# Mutations in a minibinder against a Streptobacillus colicin D immunity domain

The target is a colicin D immunity protein domain-containing protein from Streptobacillus.

Target sequence: MELLKEMYENTYEYPKYCTDYVKRELIRLIEFFESGETRKSYIEEYIEEMIFELNDIQEIFWNGESDIDDFASKCIVNEITKIITKYRDDIDVDKVLINRKW

Starting binder sequence: MSRAEEDASFELSRRVIRALRFLRENPEVAEELKEIVKEDPEFLRRAFYEALEEVAEEYGLSEEERRRIREELLEHLIEGMRRFLMEGRPRR

Backbone model:
């Protein structure tokens, strides 16, 4: 529930509907982990696909006169890292985030 | 927001992203669309609302969900595309 707090507190820089799309992806990642998938490569593939979705979401930020800038990028990476490490200790976070454009 | 409303909203946003990419890659089409929008300022709204109705029927959205998407999402996307056509795409 407290996902992306710093972005939600700064609606001048990050419109709520834009931040909501990022939160949706993080919630879906949590739901994916809780669904019971245990195969590492399937989990890594899911995360890599989520990164491609987040690259698309950056374009929605642009359309709203915003951006996933350095501050937002740090917020999002921090949330993804916390989620991954809560559920798994064998996933290289840098590897699965390599395709991000933000 | 329901799962169906979220999925529909994301699908509509993805269509807008693809359209913007297409227009960036095809500036002659973008110029033609710009002229259409100049002569008919409601053109984009009609097109976006038609896309919403198609997606809303597919996802089984209620009238309240459709209204929220029009007001809280589509109007933002319409304005953003209009800006792109008239002024070019803003960066932060």

All structures and binding effects here are model predictions, and experiments might show otherwise.

## Helix 1, helix 4 and the C-terminal loop

Trial 1 introduces I17R/R91K, and the variant's predicted interaction is far weaker than that of the starting sequence, which remains the working design. Binder I17, on helix 1, lies against target D56, E59 and I60, whereas R91, in the C-terminal loop, only grazes target W62. The variant cannot be placed reliably on the target. Arginine might seem suited to the nearby acids, but it may fit poorly where a compact hydrocarbon covers I60. The two mutations are not tested separately.

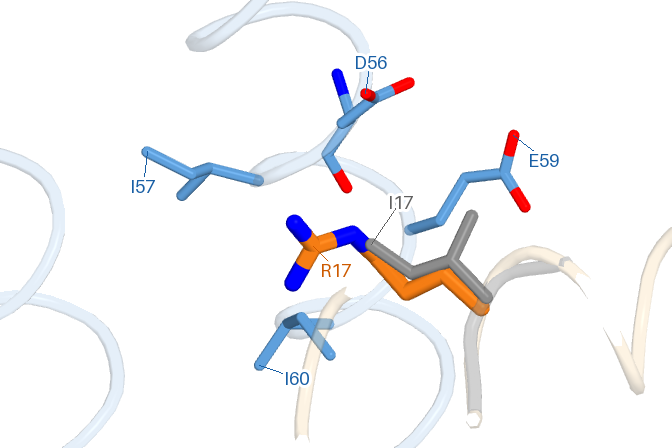
Close-up of I17R with target D56, I57, E59 and I60, showing the old side chain in gray, the new one in orange and target residues in blue. Throughout, dashed lines are the polar contacts of just the one model drawn; the text goes by what most predictions agree on, which may be fewer bonds.

Following G80Y in trial 2, the target is expected to be bound much less well than by the working design. Binder G80, on helix 4, makes only slight contact with target N63, and the tyrosine variant has no dependable binding arrangement. Glycine probably lets the helix approach more closely than an aromatic ring permits.

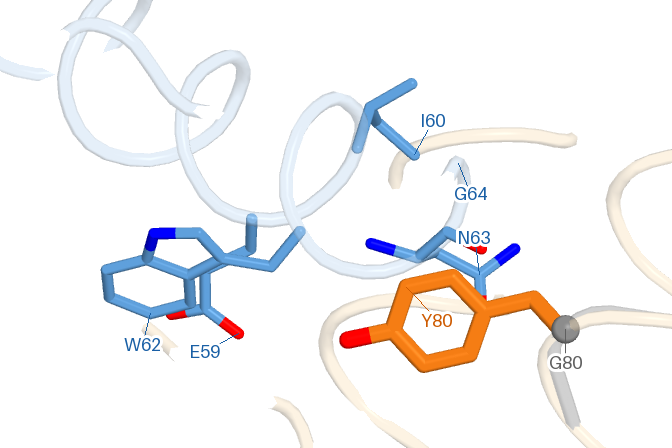
G80Y shown with target E59, I60, W62, N63 and G64.

With R89K in trial 3, predicted affinity stays about the same. Binder R89, in the loop, rests against target W62, while lysine finds no lasting partner. The flat guanidinium group of arginine suits a tryptophan ring, but this contact appears dispensable. The mutation is not kept.

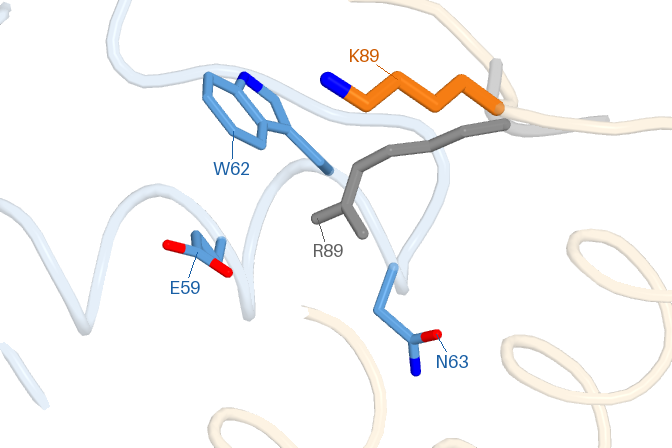
R89K shown with target E59, W62 and N63.

In trial 4, S13W seems not to matter for predicted binding. Binder S13, on helix 1, hydrogen-bonds to target Y21 and lies against Y21 and I60. Tryptophan gives up the hydrogen bond and meets Y21 and I57. Elsewhere, binder L77 gains contact with target I60 and binder E87 nears the similarly charged target E65, while binder L73 and R92 lose target Y17 and D67, respectively. Gains and losses may cancel, and S13 is retained.

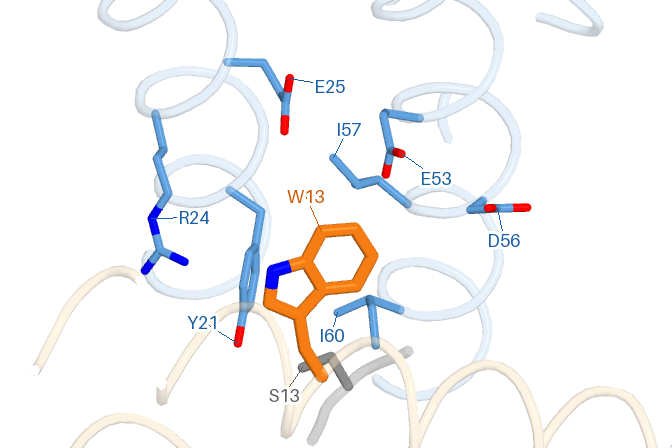
S13W shown with target Y21, I57, I60 and neighboring residues.

With R91Y in trial 5, binding is expected to stay level with the working design. The faint contact between binder R91 and target W62 disappears, as does that between binder S13 and target I60. Tyrosine makes no persistent contact, suggesting that this loop position contributes little. The working design is unchanged.

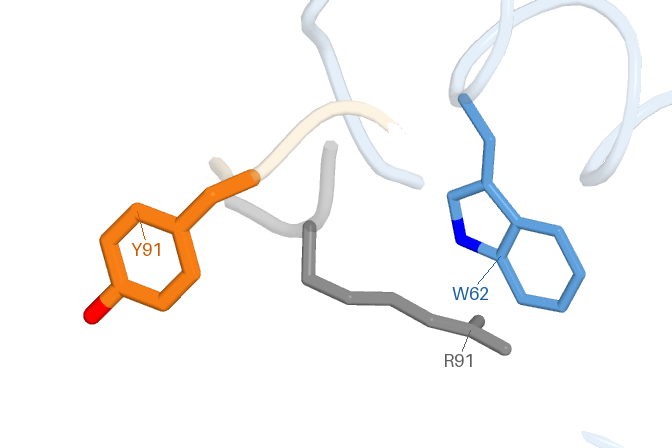
R91Y shown with target W62.

## Helix 1 and its neighbors on the target

Following R3E/F10Y in trial 6, predicted binding is enhanced, and the variant becomes the working design. Binder R3 forms a salt bridge with target E31 but sits near the positive target R28. Glutamate removes that repulsion, though it now faces the negative E31. Binder F10 lies against target Y21, R24 and I57, whereas tyrosine meets Y21, R24, E25 and R28 and hydrogen-bonds to E25.

Along helix 1, D7 loses its salt bridge to target R28, S9 its backbone hydrogen bond to target Y21, and S13 its contact with target I60. Either the altered charge or the new hydroxyl could help, and neither mutation can be credited alone.

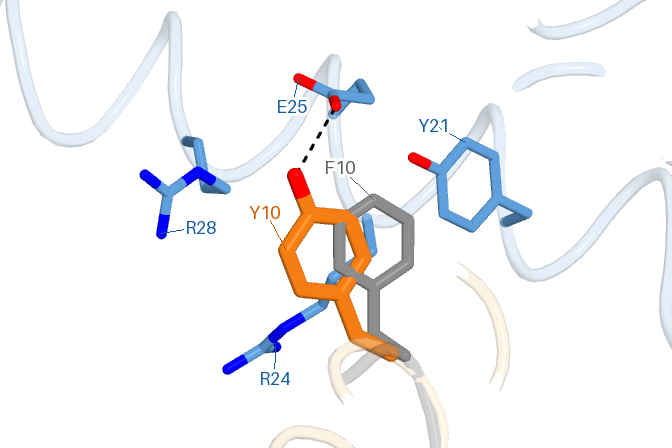
F10Y shown with target Y21, R24, E25 and R28.

In trial 7, the S9R/E25R variant loses predicted strength against the working design and is set aside. Neither helix 1 position holds a stable contact beforehand. Afterward, binder R9 brushes target Y21 and R25 remains unengaged. Binder E6 gains a backbone hydrogen bond to target R24, and binder R14 a salt bridge with target D56. These contacts do not explain the decline.

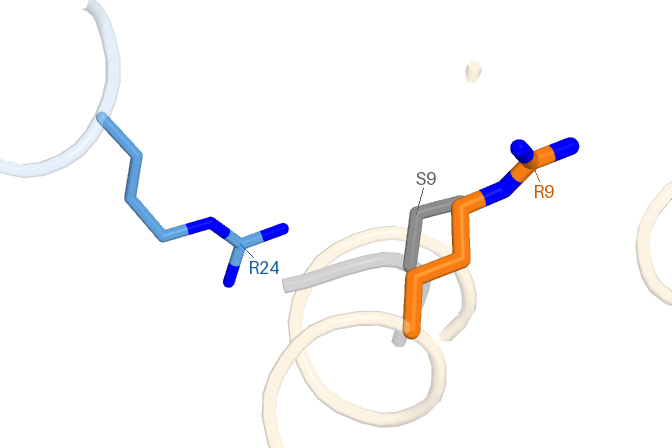
S9R shown with target R24.

Following V16Y in trial 8, the target is predicted to be bound far less well. Binder V16, on helix 1, has no consistent partner, while tyrosine reaches target I60 and N63 and hydrogen-bonds to N63. The binder shifts, however: I17 loses target E59, and L20 and L77 both lose target N63. Binder Y10 gains a hydrogen bond to target R28, and binder E6 pairs with target K23 but approaches the negative D20. The ring seems to win its contacts by displacing more useful ones, and V16 stays.

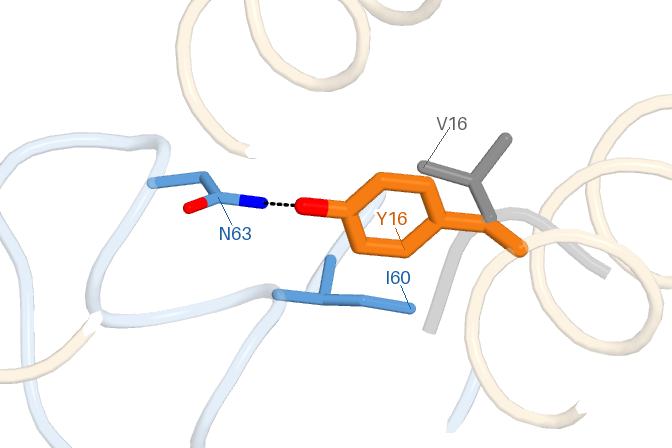
V16Y shown with target I60 and N63.

With D7N/E72D in trial 9, affinity is expected to hold steady. Binder D7 forms a salt bridge with target R24, which neutral asparagine only skims. On helix 4, binder position 72 is at the fringe of target Y17 with either acid. The salt bridge appears to add little, and neither mutation is carried forward.

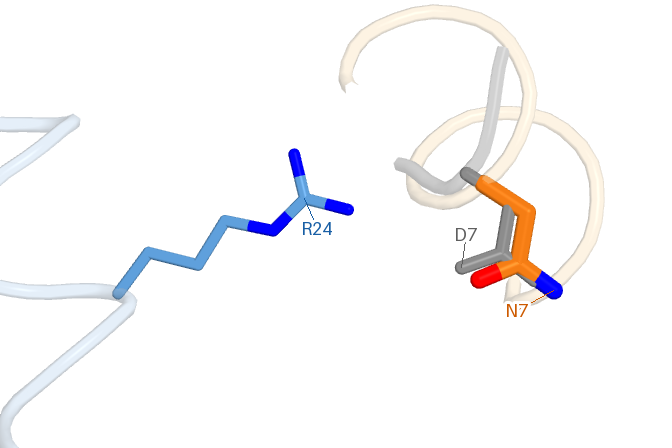
D7N shown with target R24.

## Target D56 to E65 and the flanking contacts

In trial 10, R24F/R83L appears to hurt predicted binding severely. Binder R24, on helix 1, forms a salt bridge with target E59 and leans on W62. Binder R83, on helix 4, pairs with target E65 and hydrogen-bonds to the backbone of N63. No credible complex emerges for the variant. Hydrophobic replacements cannot satisfy these acids, which plausibly accounts for the loss, although each mutation's share is unknown. Both arginines stay.

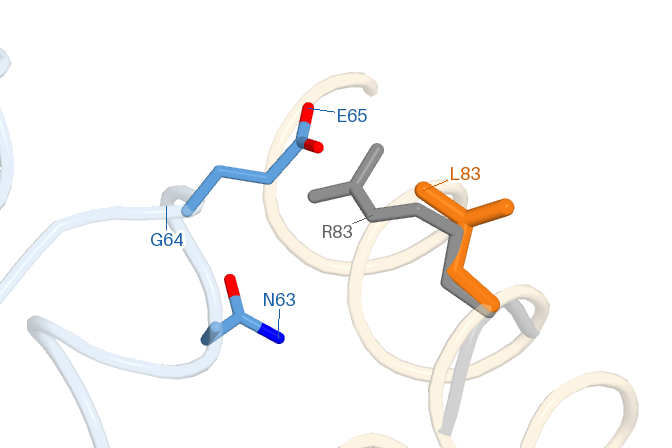
R83L shown with target N63, G64 and E65.

With G80P in trial 11, binding is expected to fall far below that of the working design. The light contact between binder G80 and target N63 gives way to an uncertain binding arrangement. Proline may distort helix 4, since it lacks a backbone amide hydrogen. Like tyrosine, it also adds bulk where there may be no room, and glycine is kept.

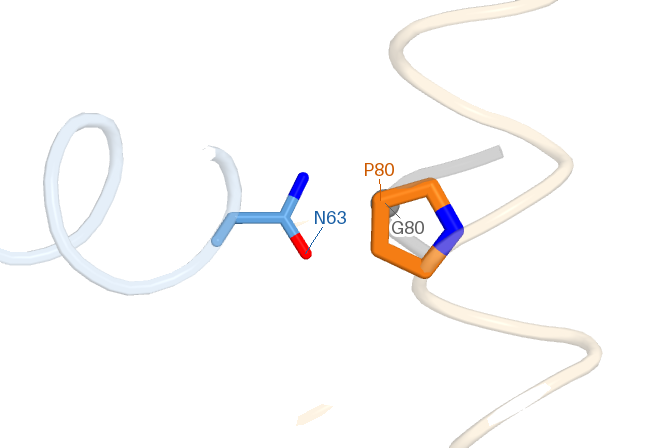
G80P shown with target N63.

Following D7N alone in trial 12, predicted binding is essentially unaltered. The salt bridge from binder D7 to target R24 is lost, and asparagine has no regular partner. This supports the reading of trial 9 that the charge pair is optional. The working design keeps D7.

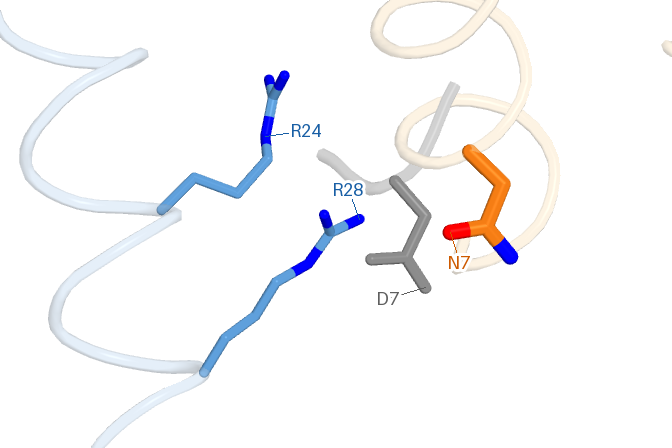
D7N shown with target R24 and R28.

The R21H/G80Q variant of trial 13 loses much of the working design's predicted strength and is discarded. Binder R21, on helix 1, lies along target D56 and E59 and forms a salt bridge with D56, while binder G80 sits just beside target N63. The variant's placement is unresolved. Histidine is shorter than arginine and mostly uncharged, and glutamine again enlarges position 80, so either could be responsible.

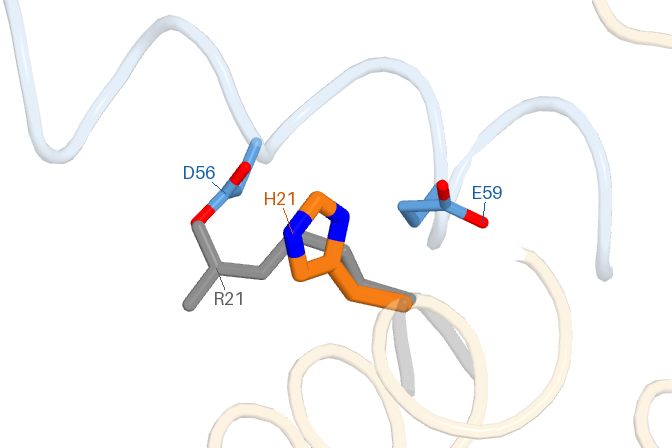
R21H shown with target D56 and E59.

Following R24I/L77H in trial 14, the target is expected to be bound far more weakly, and the working design stands. Binder R24 engages target E59 and W62. Binder L77, on helix 4, rests against target Y17 and hydrogen-bonds through its backbone to N63. The variant yields no trustworthy complex. Isoleucine cannot form the salt bridge, and a polar histidine may disturb the fit around leucine, but the effects are not separated.

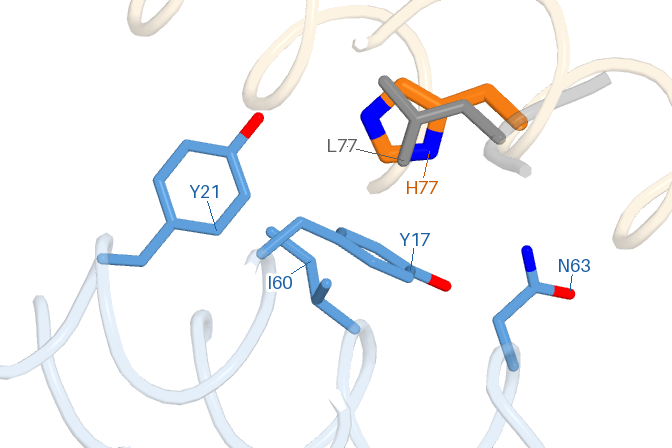
L77H shown with target Y17, Y21, I60 and N63.

With I17F in trial 15, predicted affinity drops sharply. In the working design, binder I17 nestles among target Y21, D56, E59 and I60, whereas phenylalanine leaves the binder without a well-defined position. Both replacements tried here are larger than isoleucine, suggesting that size and shape matter as well as hydrophobicity. I17 is retained.

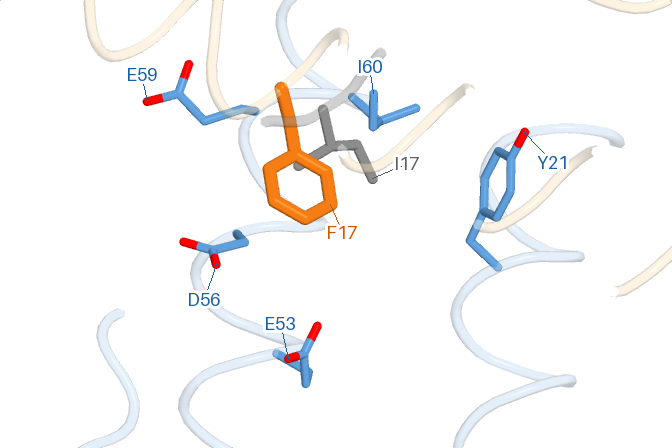
I17F shown with target Y21, E53, D56, E59 and I60.

## Binder position 10 and the C-terminal region

In trial 16, Y10A appears to help predicted binding greatly, and the variant becomes the working design. Binder Y10 contacts target Y21, R24, E25 and R28 and hydrogen-bonds to E25, while alanine only grazes R28. Binder R83 also loses its hydrogen bond to the backbone of target N63. The contacts alone do not explain the gain. One possibility is that either aromatic ring at position 10 hinders the seating of helix 1, a cost that alanine removes.

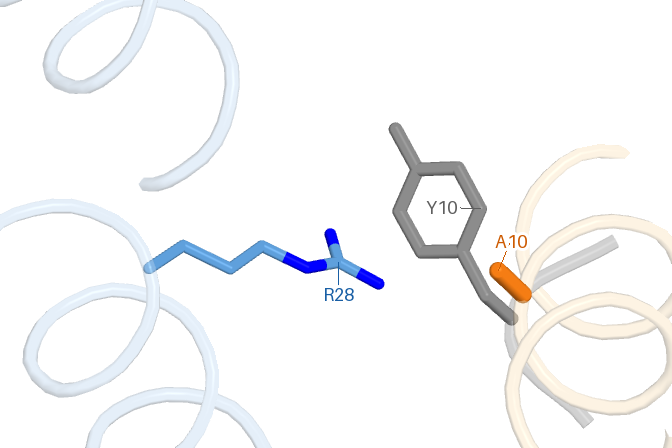
Y10A shown with target R28.

With R83P/R91K in trial 17, binding is expected to fall far below that of the working design, and neither mutation is kept. The salt bridge from binder R83 to target E65 becomes a glancing contact with proline, and binder M81 loses its backbone hydrogen bond to target N63. Binder K91 brushes target W62, as arginine does, and also E65. Since position 91 tolerates tyrosine, the lost charge and possible distortion of helix 4 are the likelier causes, though this is not isolated.

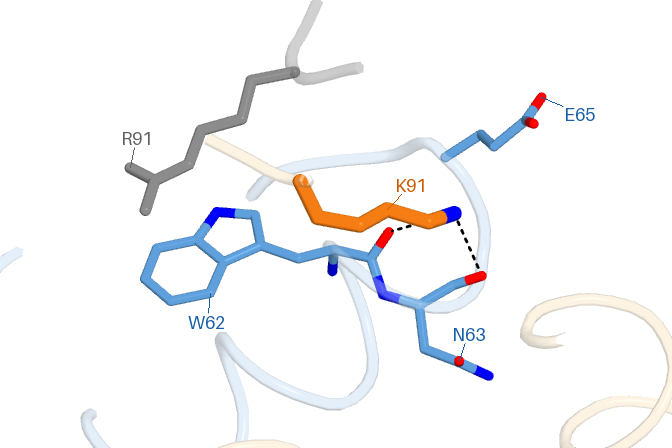
R91K shown with target W62, N63 and E65.

## The final interface

The best design overall is that of trial 16, which differs from the start by R3E/F10A. It is predicted to bind far better than the starting design, with a confidently modelled interface.

Final binder sequence: MSEAEEDASAELSRRVIRALRFLRENPEVAEELKEIVKEDPEFLRRAFYEALEEVAEEYGLSEEERRRIREELLEHLIEGMRRFLMEGRPRR

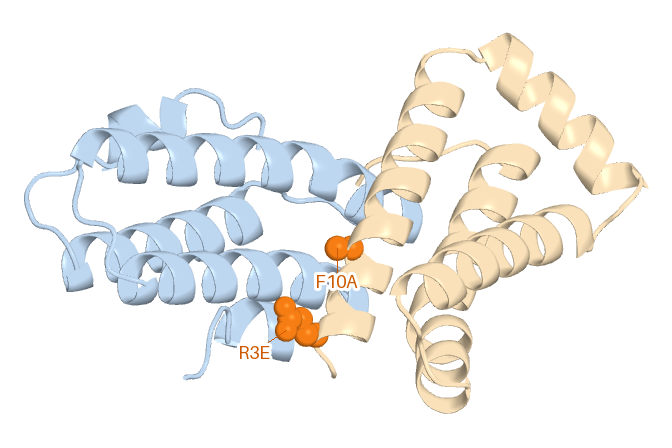
The final complex, with the target in pale blue, the binder in pale orange and the side chains that differ from the start as orange spheres.

The predictions favor a compact hydrophobic residue surrounded by positive charges, facing the target's D56 to E65 stretch. Binder I17 covers target D56, E59 and I60. Binder R21 pairs with target D56 and E59, binder R24 with E59 while resting on W62, and binder R83 with E65. Every variant replacing one of these arginines is predicted to bind far worse, although each also carries a second mutation.

Target N63 is held by binder L20 and the backbones of L77 and M81, and the predictions favor leaving room nearby with glycine at 80 and valine at 16. Target Y21 meets binder S13 and L73, and target Y17 meets binder H76. At position 10, alanine is preferred to an aromatic ring, in designs that also carry E3. Binder positions 7, 13, 72, 89 and 91 accept at least one substitution with little predicted change.

The predictions disfavor added bulk at binder positions 16, 17 and 80, proline in helix 4, and removal of the arginines facing the acidic patch. Extra contacts are not enough in themselves: for this target, modelled binding appears to depend more on letting both helices sit closely.